Starting binder, 78 residues: GRLLHIENLEEELMSQPVENRPRYREIVAEFRRRERAIRELARRGEISEEEARERIALLKGRFGRKILVLLDEIARAQ

Target, the phage tail assembly protein from Acetobacter fabarum: EENARRKQDEEPECPESLILLFTPPIEAVNQSFSEIALREPVVSERRKYKATESRGSFADFLQAEIDLVSAISGWPMAAVLKMPISKFAKGADYLTGFFMTGHQTGNPSQPI

Here is the predicted structure of the unmutated complex.
């Protein structure tokens, strides 16, 4: 019983990386993109995202998330902008999960 | 790139056909409720102002994505 609670705490949201597949591949800049690989952001990447925090609108944060996905995956912006929105949302949620204050993992706990 | 002008969210919602307004209103209303709850935690000292700003920023990203999905669905339908 105590093990079940610990497993739940360990399981929810800390994969070392997130891999998303695209079928059919995304075509952009004369290239084909069938797999995106995301990892925990480094400090400089977090800093760039948080620079939007104090004045950001919904659109500003969406752009910051698009920029973050592009920077971490190495995909060109044109390819990221063609992602199915559901896959983009999953990638963005994974990356921003690491930004929770007081949490070291990508825990997707609700803000409250 | 493809940029949506969702920074004018209230204006965008009012420009939609009447039948789409309840869906937008629900998303925005839920965001405002959660935003107020986070700010109240900070006012009571249960979280810092910095933590409240960070939670609200993440909330903006999540709700912005919900609005983007909705606008995309509407555009595809017509």
């Amino acid at each position: 019983e105590e093990n079940a609670r610990r497993k739940q705490d360990e399981e929810p949201e800390c994969p070392e990386s997130l891999i998303l597949l695209f079928t059919p591949p995304i075509e952009a800049v004369n290239q084909s993109f069938s797999e995106i690989a995301l990892r925990e952001p480094v400090v400089s990447e977090r800093r760039k995202y948080k620079a939007t925090e104090s004045r950001g609108s919904f659109a500003d944060f969406l752009q910051a998330e698009i920029d973050l996905v592009s920077a971490i995956s190495g995909w060109p912006m044109a390819a990221v902008l063609k992602m199915p929105i559901s896959k983009f949302a999953k990638g963005a949620d994974y990356l921003t999960g690491f930004f929770m204050t007081g949490h070291q993992t990508g825990n997707p706990s609700q803000p409250i | 790139g493809r940029l949506l002008h969702i920074e004018n969210l209230e204006e965008e919602l009012m420009s939609q056909p009447v039948e789409n307004r309840p869906r937008y209103r629900e998303i925005v209303a839920e965001f405002r409720r959660r935003e107020r709850a986070i700010r109240e935690l900070a006012r009571r000292g249960e979280i810092s102002e910095e933590e409240a700003r960070e939670r609200i920023a993440l909330l903006k990203g999540r709700f912005g994505r919900k609005i983007l999905v909705l606008l995309d669905e509407i555009a595809r339908a017509q």

Every structure and every verdict on binding below comes from computation, not from laboratory measurement.

The target's site is mostly helical and chemically mixed. At one end lie the basic Arg46 and Lys50, with the acidic Glu53 close by. A short loop, Gly56 and Ser57, leads to a greasy stretch of Phe58, Ala59, Phe61 and Leu62. Across from it, Leu81, Ile85, Phe88 and Ala89 form a second nonpolar surface, edged by the acids Glu65 and Asp93, and Thr96, Phe99 and Met100 continue beyond. The starting binder met this site mainly with its third helix. There Arg65 paired with Glu65 and Asp93, Lys60 hydrogen-bonded to the backbone of Gly56, and Leu58 lay against Thr96, Phe99 and Met100. Its N-terminal loop and first two helices added nonpolar contacts, chiefly to Phe58.

## Phe31Leu/Leu68Arg

The first mutant changed Phe31 on helix 2 and Leu68 on helix 3. It was a poorer predicted binder, so the starting design remained the parent. Phe31 had rested on the target's Phe58, while Leu68 only grazed Ile85. The mutant's placement was too uncertain to read new contacts. A likely factor is the charge of Arg68, which suits nonpolar Ile85 badly, though the smaller Leu31 may also have contributed.

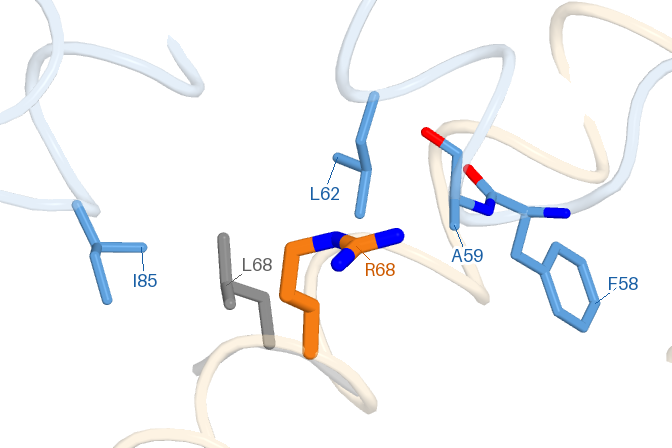
Close-up of Leu68Arg near the target's Phe58, Ala59, Leu62 and Ile85, with the old side chain gray, the new one orange and the target's residues blue. Here and below, any dashes link polar atoms that lie close in one sampled model; the text follows the consensus of the predictions, so the two can differ.

## Ala57Gly/Leu68Tyr

Both replacements were on helix 3. The mutant was a far better predicted binder and became the parent, carrying Gly57 and Tyr68 forward. Ala57 had pressed on the target's Phe61; Gly57 made only light contact with Tyr49 and Phe61. Tyr68 lay firmly against Ile85, where Leu68 had been marginal. The larger aromatic ring probably offered more surface to this nonpolar residue, but the pair was tested together, so neither replacement can claim the gain.

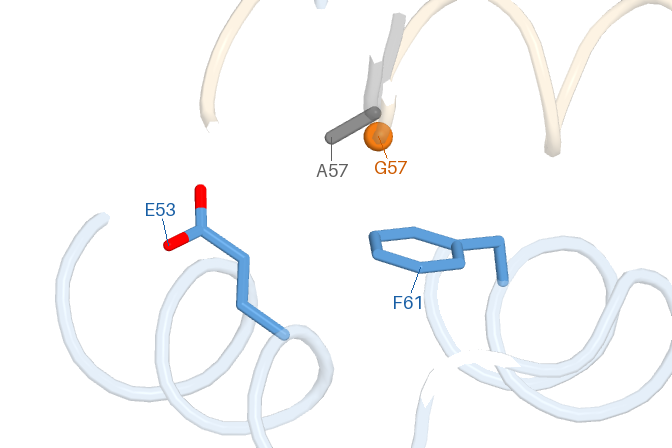
Close-up of Ala57Gly, with the target's Glu53 and Phe61.

## Gly61Arg/Arg65Thr

This mutant added a large basic side chain at position 61 of helix 3 and removed one at position 65. Predicted binding was far weaker, and the parent stood. Gly61 had lightly touched Phe61 and Glu65. Arg65 had done much more, pairing with Glu65 and Asp93 while covering Phe88 and Ala89. No reliable pose emerged for the mutant. Uncharged threonine cannot form those salt bridges, which probably hurt, although the bulk of Arg61 could also be responsible.

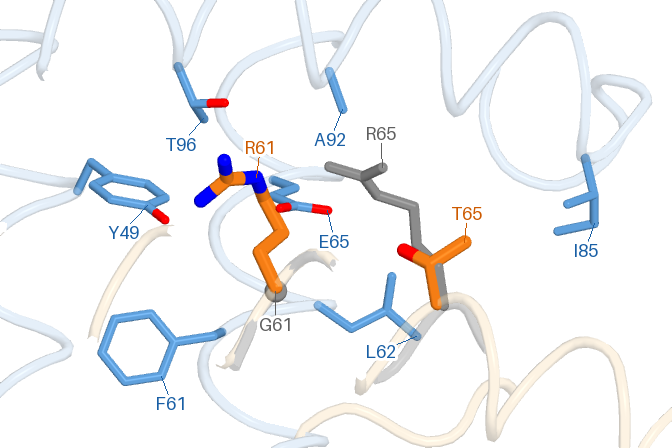
Close-up of Arg65Thr and Gly61Arg, with the target's Tyr49, Phe61, Leu62, Glu65, Ile85, Ala92 and Thr96.

## Leu58Ile/Asp72Glu

Two conservative replacements on helix 3 were combined here. The mutant was a better predicted binder and became the new parent, now with Ile58 and Glu72 as well. Leu58 had touched Tyr49, Thr96, Met100 and Ile112; Ile58 kept Thr96 and Met100 and met Phe99 instead of the other two. Position 72 had no steady target contact before or after. The interface change therefore points to Ile58, whose nonpolar side chain suits this patch, but the pair was not separated.

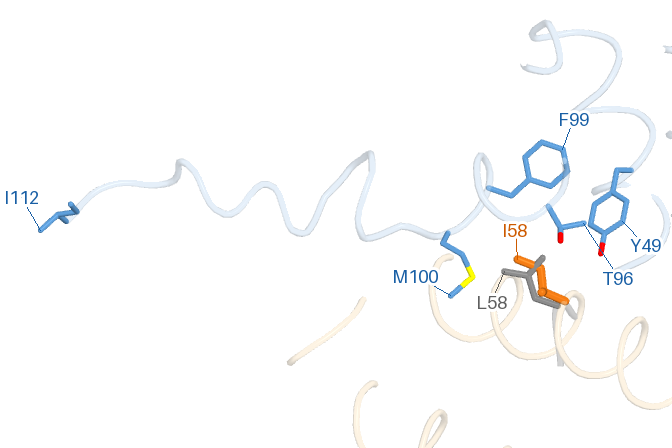
Close-up of Leu58Ile, with the target's Tyr49, Thr96, Phe99, Met100 and Ile112.

## Glu7Arg/Glu54Phe

One replacement reversed a charge in the N-terminal loop, and the other put an aromatic ring on helix 3. The result was a poorer predicted binder, and the parent was kept. Arg7 gained a salt bridge with the target's Asp60, where Glu7 had only brushed Ala59. Glu54 had paired with Arg46 and Lys50, despite sitting near the like-charged Glu53; Phe54 instead lay against Lys50 and Phe99. Ile58 also lost Thr96. A bulky nonpolar ring may sit poorly among these charged residues, but Arg7 cannot be excluded as a cause.

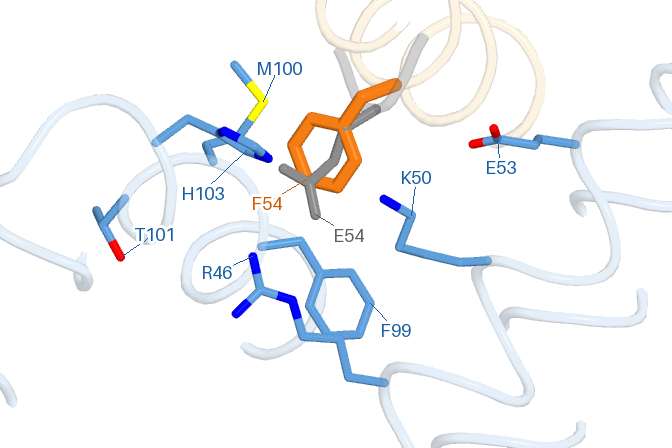
Close-up of Glu54Phe, with the target's Arg46, Lys50, Glu53, Phe99, Met100, Thr101 and His103.

## Ile6Val/Glu10Ile

Here the loop residue Ile6 was trimmed, and Glu10 on helix 1 became nonpolar. Predicted binding was essentially unchanged, so the parent stayed. Ile6 had covered Ala59, Leu62 and Gln63, whereas Val6 kept only Leu62. Ile10 gained Ala59, but Leu9 lost that same residue. One nonpolar contact may simply have stood in for another.

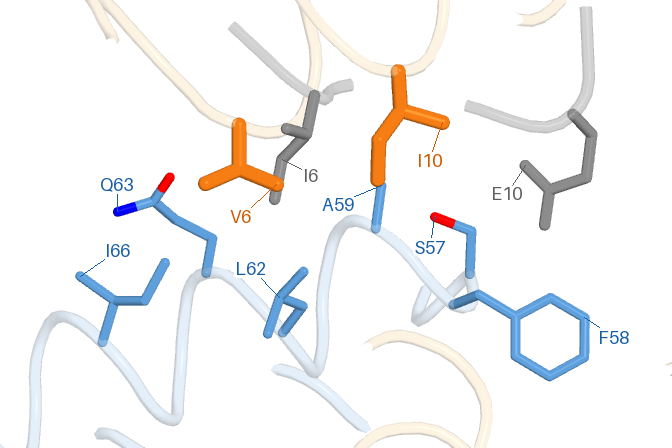
Close-up of Ile6Val and Glu10Ile, with the target's Ser57, Phe58, Ala59, Leu62, Gln63 and Ile66.

## Leu3Ile/Glu7Gln

Both replacements fell in the N-terminal loop. The mutant was about as good a predicted binder as the parent, which was retained. Leu3 had rested on the target's Leu81, and Ile3 had no steady contact. Gln7 likewise lost the slight touch Glu7 had made on Ala59. Meanwhile, Glu10 gained a hydrogen bond to the backbone of Phe58. These loop contacts probably contributed little to the prediction.

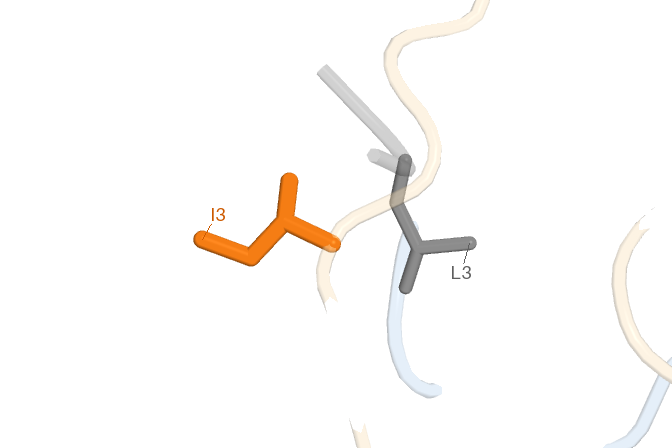
Close-up of Leu3Ile, the old binder laid onto the new pose, with no target residue close enough to be drawn.

## Glu51Ser/Gly57Val

This mutant shortened a polar side chain and enlarged position 57, both on helix 3. It was a far poorer predicted binder, and the parent stood. Glu51 had hydrogen-bonded to the target's Thr101; Ser51 had no steady contact. Val57 pressed on Tyr49, Glu53 and Phe61, where Gly57 had been a light neighbor, and the whole binder shifted. The extra bulk at 57 may have forced that shift, so more contact at one residue did not mean a better fit overall.

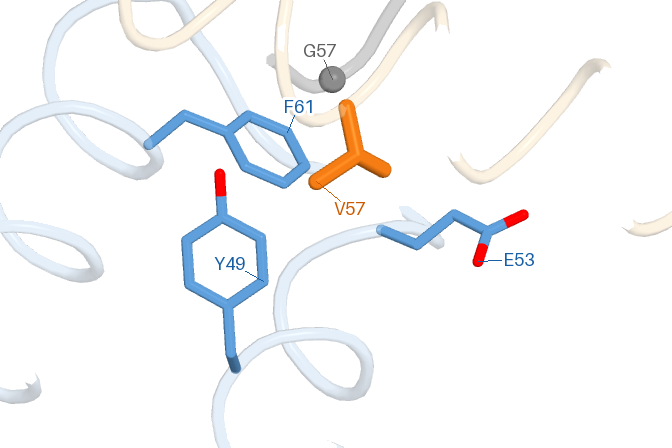
Close-up of Gly57Val, with the target's Tyr49, Glu53 and Phe61.

## Glu51Lys/Glu54Ala

Two acids on helix 3 were replaced, one by a base and one by a small neutral residue. The predictions showed no real change, and the parent remained. Lys51 gave up the hydrogen bond to Thr101 for a faint touch on Thr101 and Gly102. Ala54 lost the salt bridges with Arg46 and Lys50, but it also removed a negative charge from beside Glu53. That relief may have offset the lost attraction.

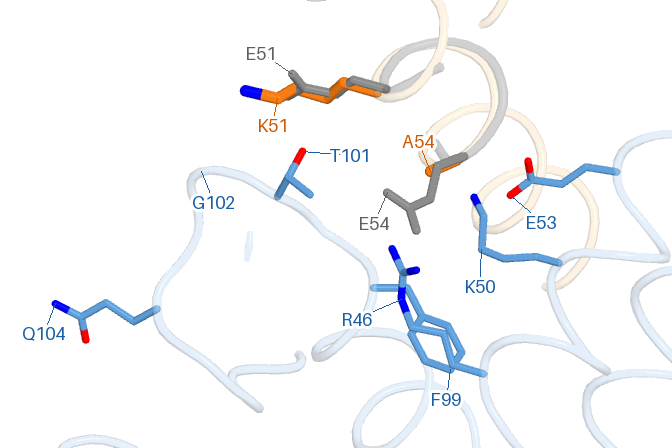
Close-up of Glu54Ala and Glu51Lys, with the target's Arg46, Lys50, Glu53, Phe99, Thr101, Gly102 and Gln104.

## Gly57Leu/Lys60Phe

Both replacements put larger nonpolar side chains where helix 3 faces the target's Gly56 loop and Phe61. Predicted binding was far weaker, leaving the parent in place. Gly57 had made light contact with Tyr49 and Phe61. Lys60 had hydrogen-bonded to the backbone of Gly56 and covered Phe58 and Phe61. The mutant gave no dependable pose. Phenylalanine's side chain cannot hydrogen-bond to that backbone, a plausible cost, though Leu57 may share the blame.

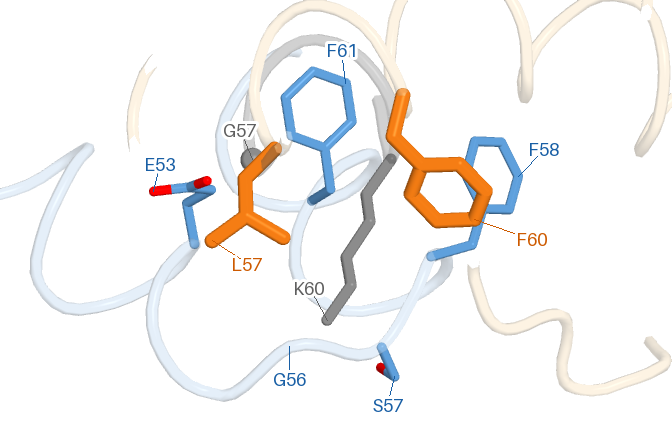
Close-up of Lys60Phe and Gly57Leu, with the target's Glu53, Gly56, Ser57, Phe58 and Phe61.

## Glu51Ala/Ile67Leu

One replacement removed a polar group from helix 3, and the other exchanged similar nonpolar residues further along it. The mutant matched the parent as a predicted binder, and the parent was kept. Ala51 lost the hydrogen bond to Thr101 and all steady contact. Leu67 still lay against Phe58, as Ile67 had. The Thr101 contact therefore seems dispensable in the predictions.

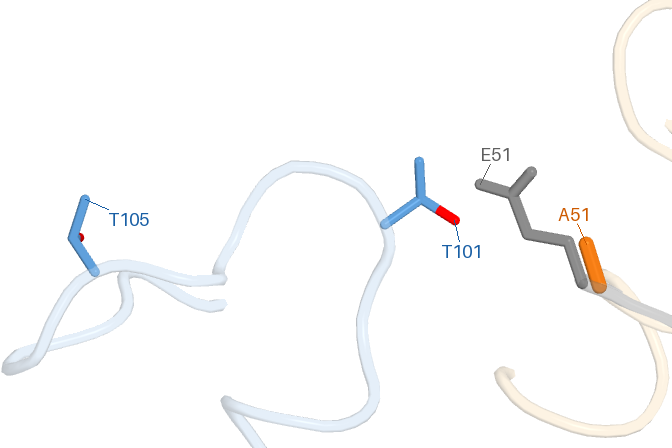
Close-up of Glu51Ala, with the target's Thr101 and Thr105.

## Ile6Val/Leu9Met

These replacements exchanged nonpolar side chains in the N-terminal loop and on helix 1. Predicted binding was level with the parent's, which stayed. Val6 kept Ala59, Leu62 and Gln63. Met9 held Ala59 and added Phe58, while Ile58, Leu59 and Arg62 all reached Ile112. Like had replaced like, which probably explains the small effect.

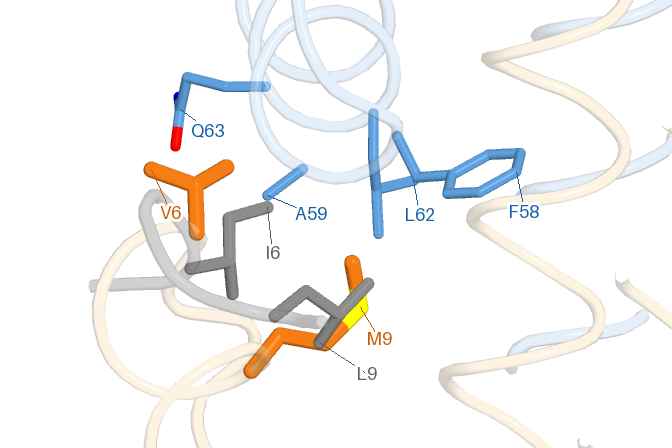
Close-up of Ile6Val and Leu9Met, with the target's Phe58, Ala59, Leu62 and Gln63.

## Leu3Met/Phe31Trp

Here a loop residue and the helix 2 aromatic were both changed. The mutant was a far poorer predicted binder, and the parent held. Leu3 had rested on Leu81 and Phe31 on Phe58, but no trustworthy pose showed what Met3 or Trp31 did. The larger tryptophan may have been too big for its place. The contacts cannot confirm that, and Met3 was never tested alone.

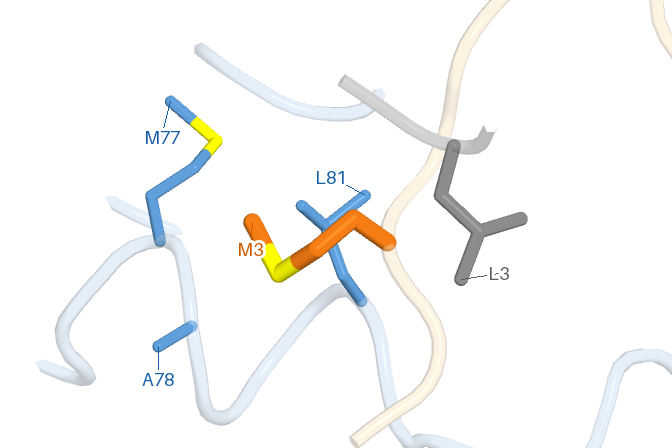
Close-up of Leu3Met, with the target's Met77, Ala78 and Leu81.

## Leu3Val/Glu7Ser

The N-terminal loop was altered at two positions again, each time to a smaller side chain. This made no appreciable difference to predicted binding, and the parent continued. Val3 lost Leu81, while Ser7 kept the light touch on Ala59. Glu10 gained hydrogen bonds to the backbones of Phe58 and Ala59, and Ile38 met Ile112. These gains may have balanced the loss.

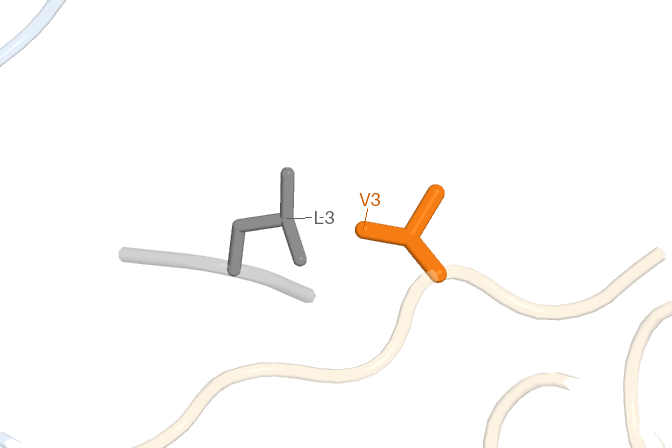
Close-up of Leu3Val, the old binder laid onto the new pose, with no target residue close enough to be drawn.

## Leu9Phe/Arg53Lys

A larger nonpolar residue on helix 1 was paired with a charge-preserving replacement on helix 3. The mutant was neither a better nor a poorer predicted binder, so the parent was unchanged. Phe9 kept Ala59 and added Phe58. Lys53, like Arg53, stayed at the margin of the target's Glu53. The ring suits its nonpolar neighbors, but the added contact brought no predicted benefit.

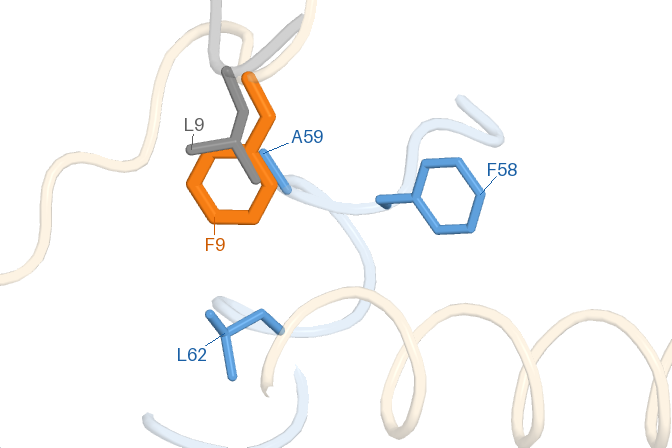
Close-up of Leu9Phe, with the target's Phe58, Ala59 and Leu62.

## Glu54Asp/Arg65Lys

Each replacement on helix 3 preserved charge while changing the side chain. Even so, the mutant was predicted to weaken binding, and the parent stayed. Asp54 still paired with Arg46 and Lys50, and still sat near Glu53. Lys65 kept its salt bridges with Glu65 and Asp93, held Phe88 and Ala89, and added Leu62. The listed contacts do not explain the decline.

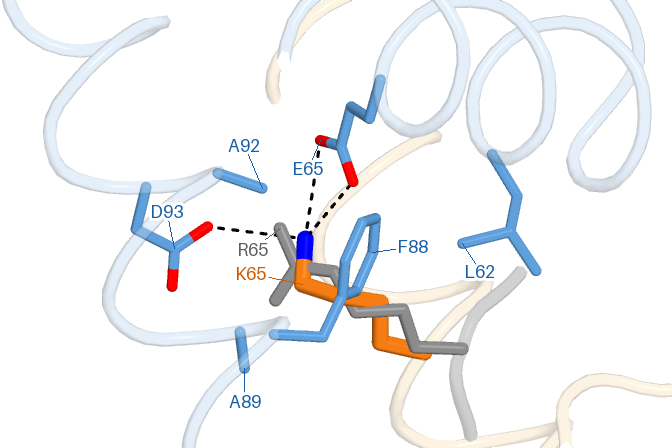
Close-up of Arg65Lys, with the target's Leu62, Glu65, Phe88, Ala89, Ala92 and Asp93.

## Ile6Val/Phe63Tyr

A trimmed loop residue was joined with a hydroxyl added to an aromatic ring on helix 3. Predicted binding barely differed, and the parent was retained. Val6 again held Ala59, Leu62 and Gln63, and Tyr63 still lay against Phe58. Ile58 and Leu59 also reached Ile112. Tyrosine keeps the aromatic ring, which probably preserved the contact with Phe58.

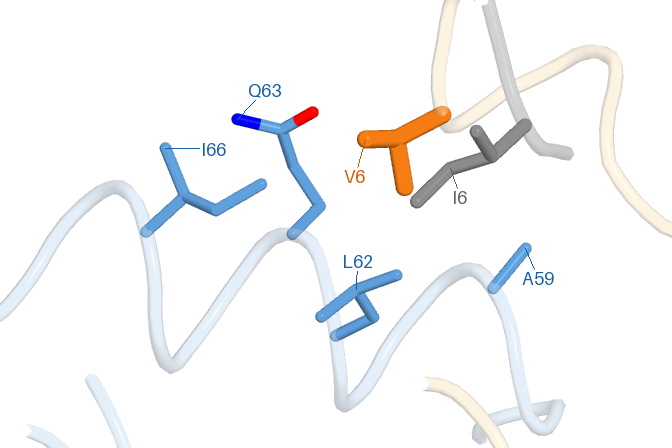
Close-up of Ile6Val, with the target's Ala59, Leu62, Gln63 and Ile66.

## Arg53Trp/Ile58Glu

On helix 3, a base became a large aromatic and a nonpolar residue became an acid. The mutant was a far poorer predicted binder, and the parent stood. Arg53 had been marginal near Glu53, whereas Ile58 had covered Thr96, Phe99 and Met100. The mutant's pose was not reliable. A charge at 58 probably suits Phe99 and Met100 poorly, though Trp53 could have done harm too.

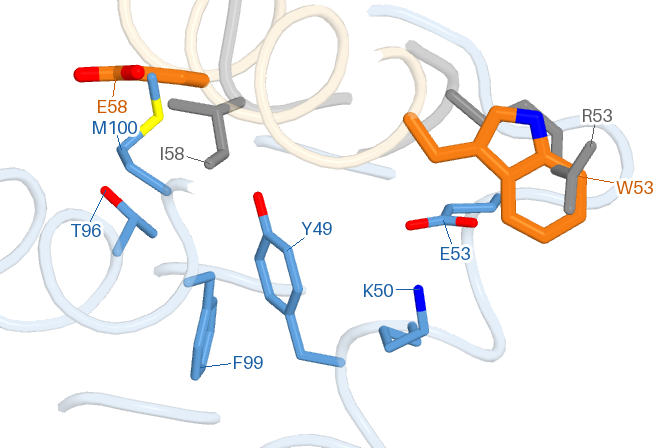
Close-up of Ile58Glu and Arg53Trp, with the target's Tyr49, Lys50, Glu53, Thr96, Phe99 and Met100.

## Glu50Lys/Lys60Arg

The last mutant reversed one charge on helix 3 and preserved another. Predicted binding was weaker, so the parent was kept. The binder's Glu50 had paired with the target's Lys50; a lysine there lost all steady contact, as expected when two positive charges meet. Arg60 still covered Phe58 and Phe61 but lost the hydrogen bond to the backbone of Gly56. Glu54 gained one to Thr101. Either replacement could account for the decline.

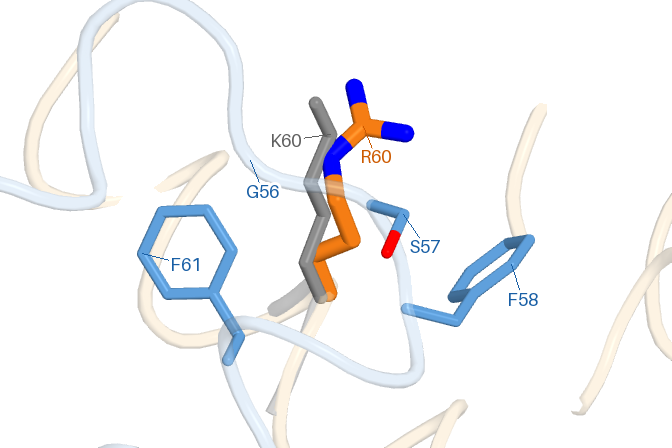
Close-up of Lys60Arg, with the target's Gly56, Ser57, Phe58 and Phe61.

## The final design

The best design carried Ala57Gly, Leu58Ile, Leu68Tyr and Asp72Glu, and was a far better predicted binder than the start.

Final binder: GRLLHIENLEEELMSQPVENRPRYREIVAEFRRRERAIRELARRGEISEEEARERIGILKGRFGRKIYVLLEEIARAQ

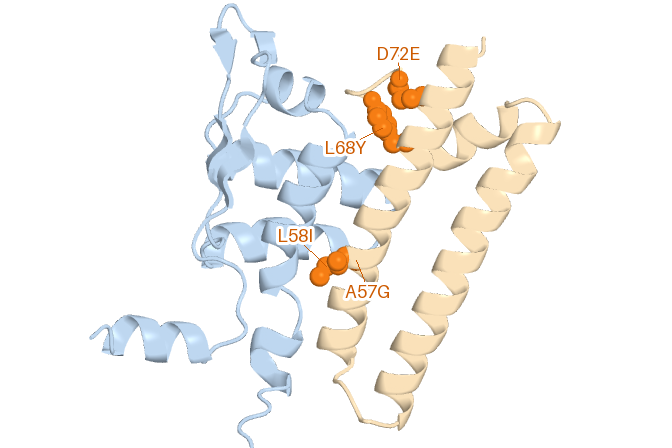
The whole final complex, with the target pale blue, the binder pale orange and the side chains that differ from the start shown as orange spheres.

## What this target wants from a binder

The predictions favor a third helix that carries most of the interface. At position 58 they favor a nonpolar side chain, isoleucine in the best design, against Thr96, Phe99 and Met100; glutamate appeared only in a far poorer mutant. Position 57 seems to want glycine close to Tyr49 and Phe61, since valine and leucine each accompanied a large loss, though always with a partner replacement. Tyrosine at 68 suits the nonpolar surface of Leu62 and Ile85, and arginine there is best avoided.

Charge matters at the edges. Arginine at 65 faces Glu65 and Asp93, and both threonine and lysine appeared in weaker mutants. Lysine at 60 reaches the Gly56 backbone while covering Phe58 and Phe61; phenylalanine and arginine both coincided with losses. Glutamate at 50 suits the target's Lys50. At 54, glutamate pairs with Arg46 and Lys50, yet alanine was tolerated, so that pairing looks helpful at most.

Phenylalanine at 31 is the safer choice against Phe58, as leucine and tryptophan both came with declines. Elsewhere there is freedom: position 6 accepted valine, 9 accepted methionine or phenylalanine, 3 accepted isoleucine or valine, and 51 accepted alanine or lysine. Because every mutant paired two replacements, these lessons are best treated as predictions to test one change at a time.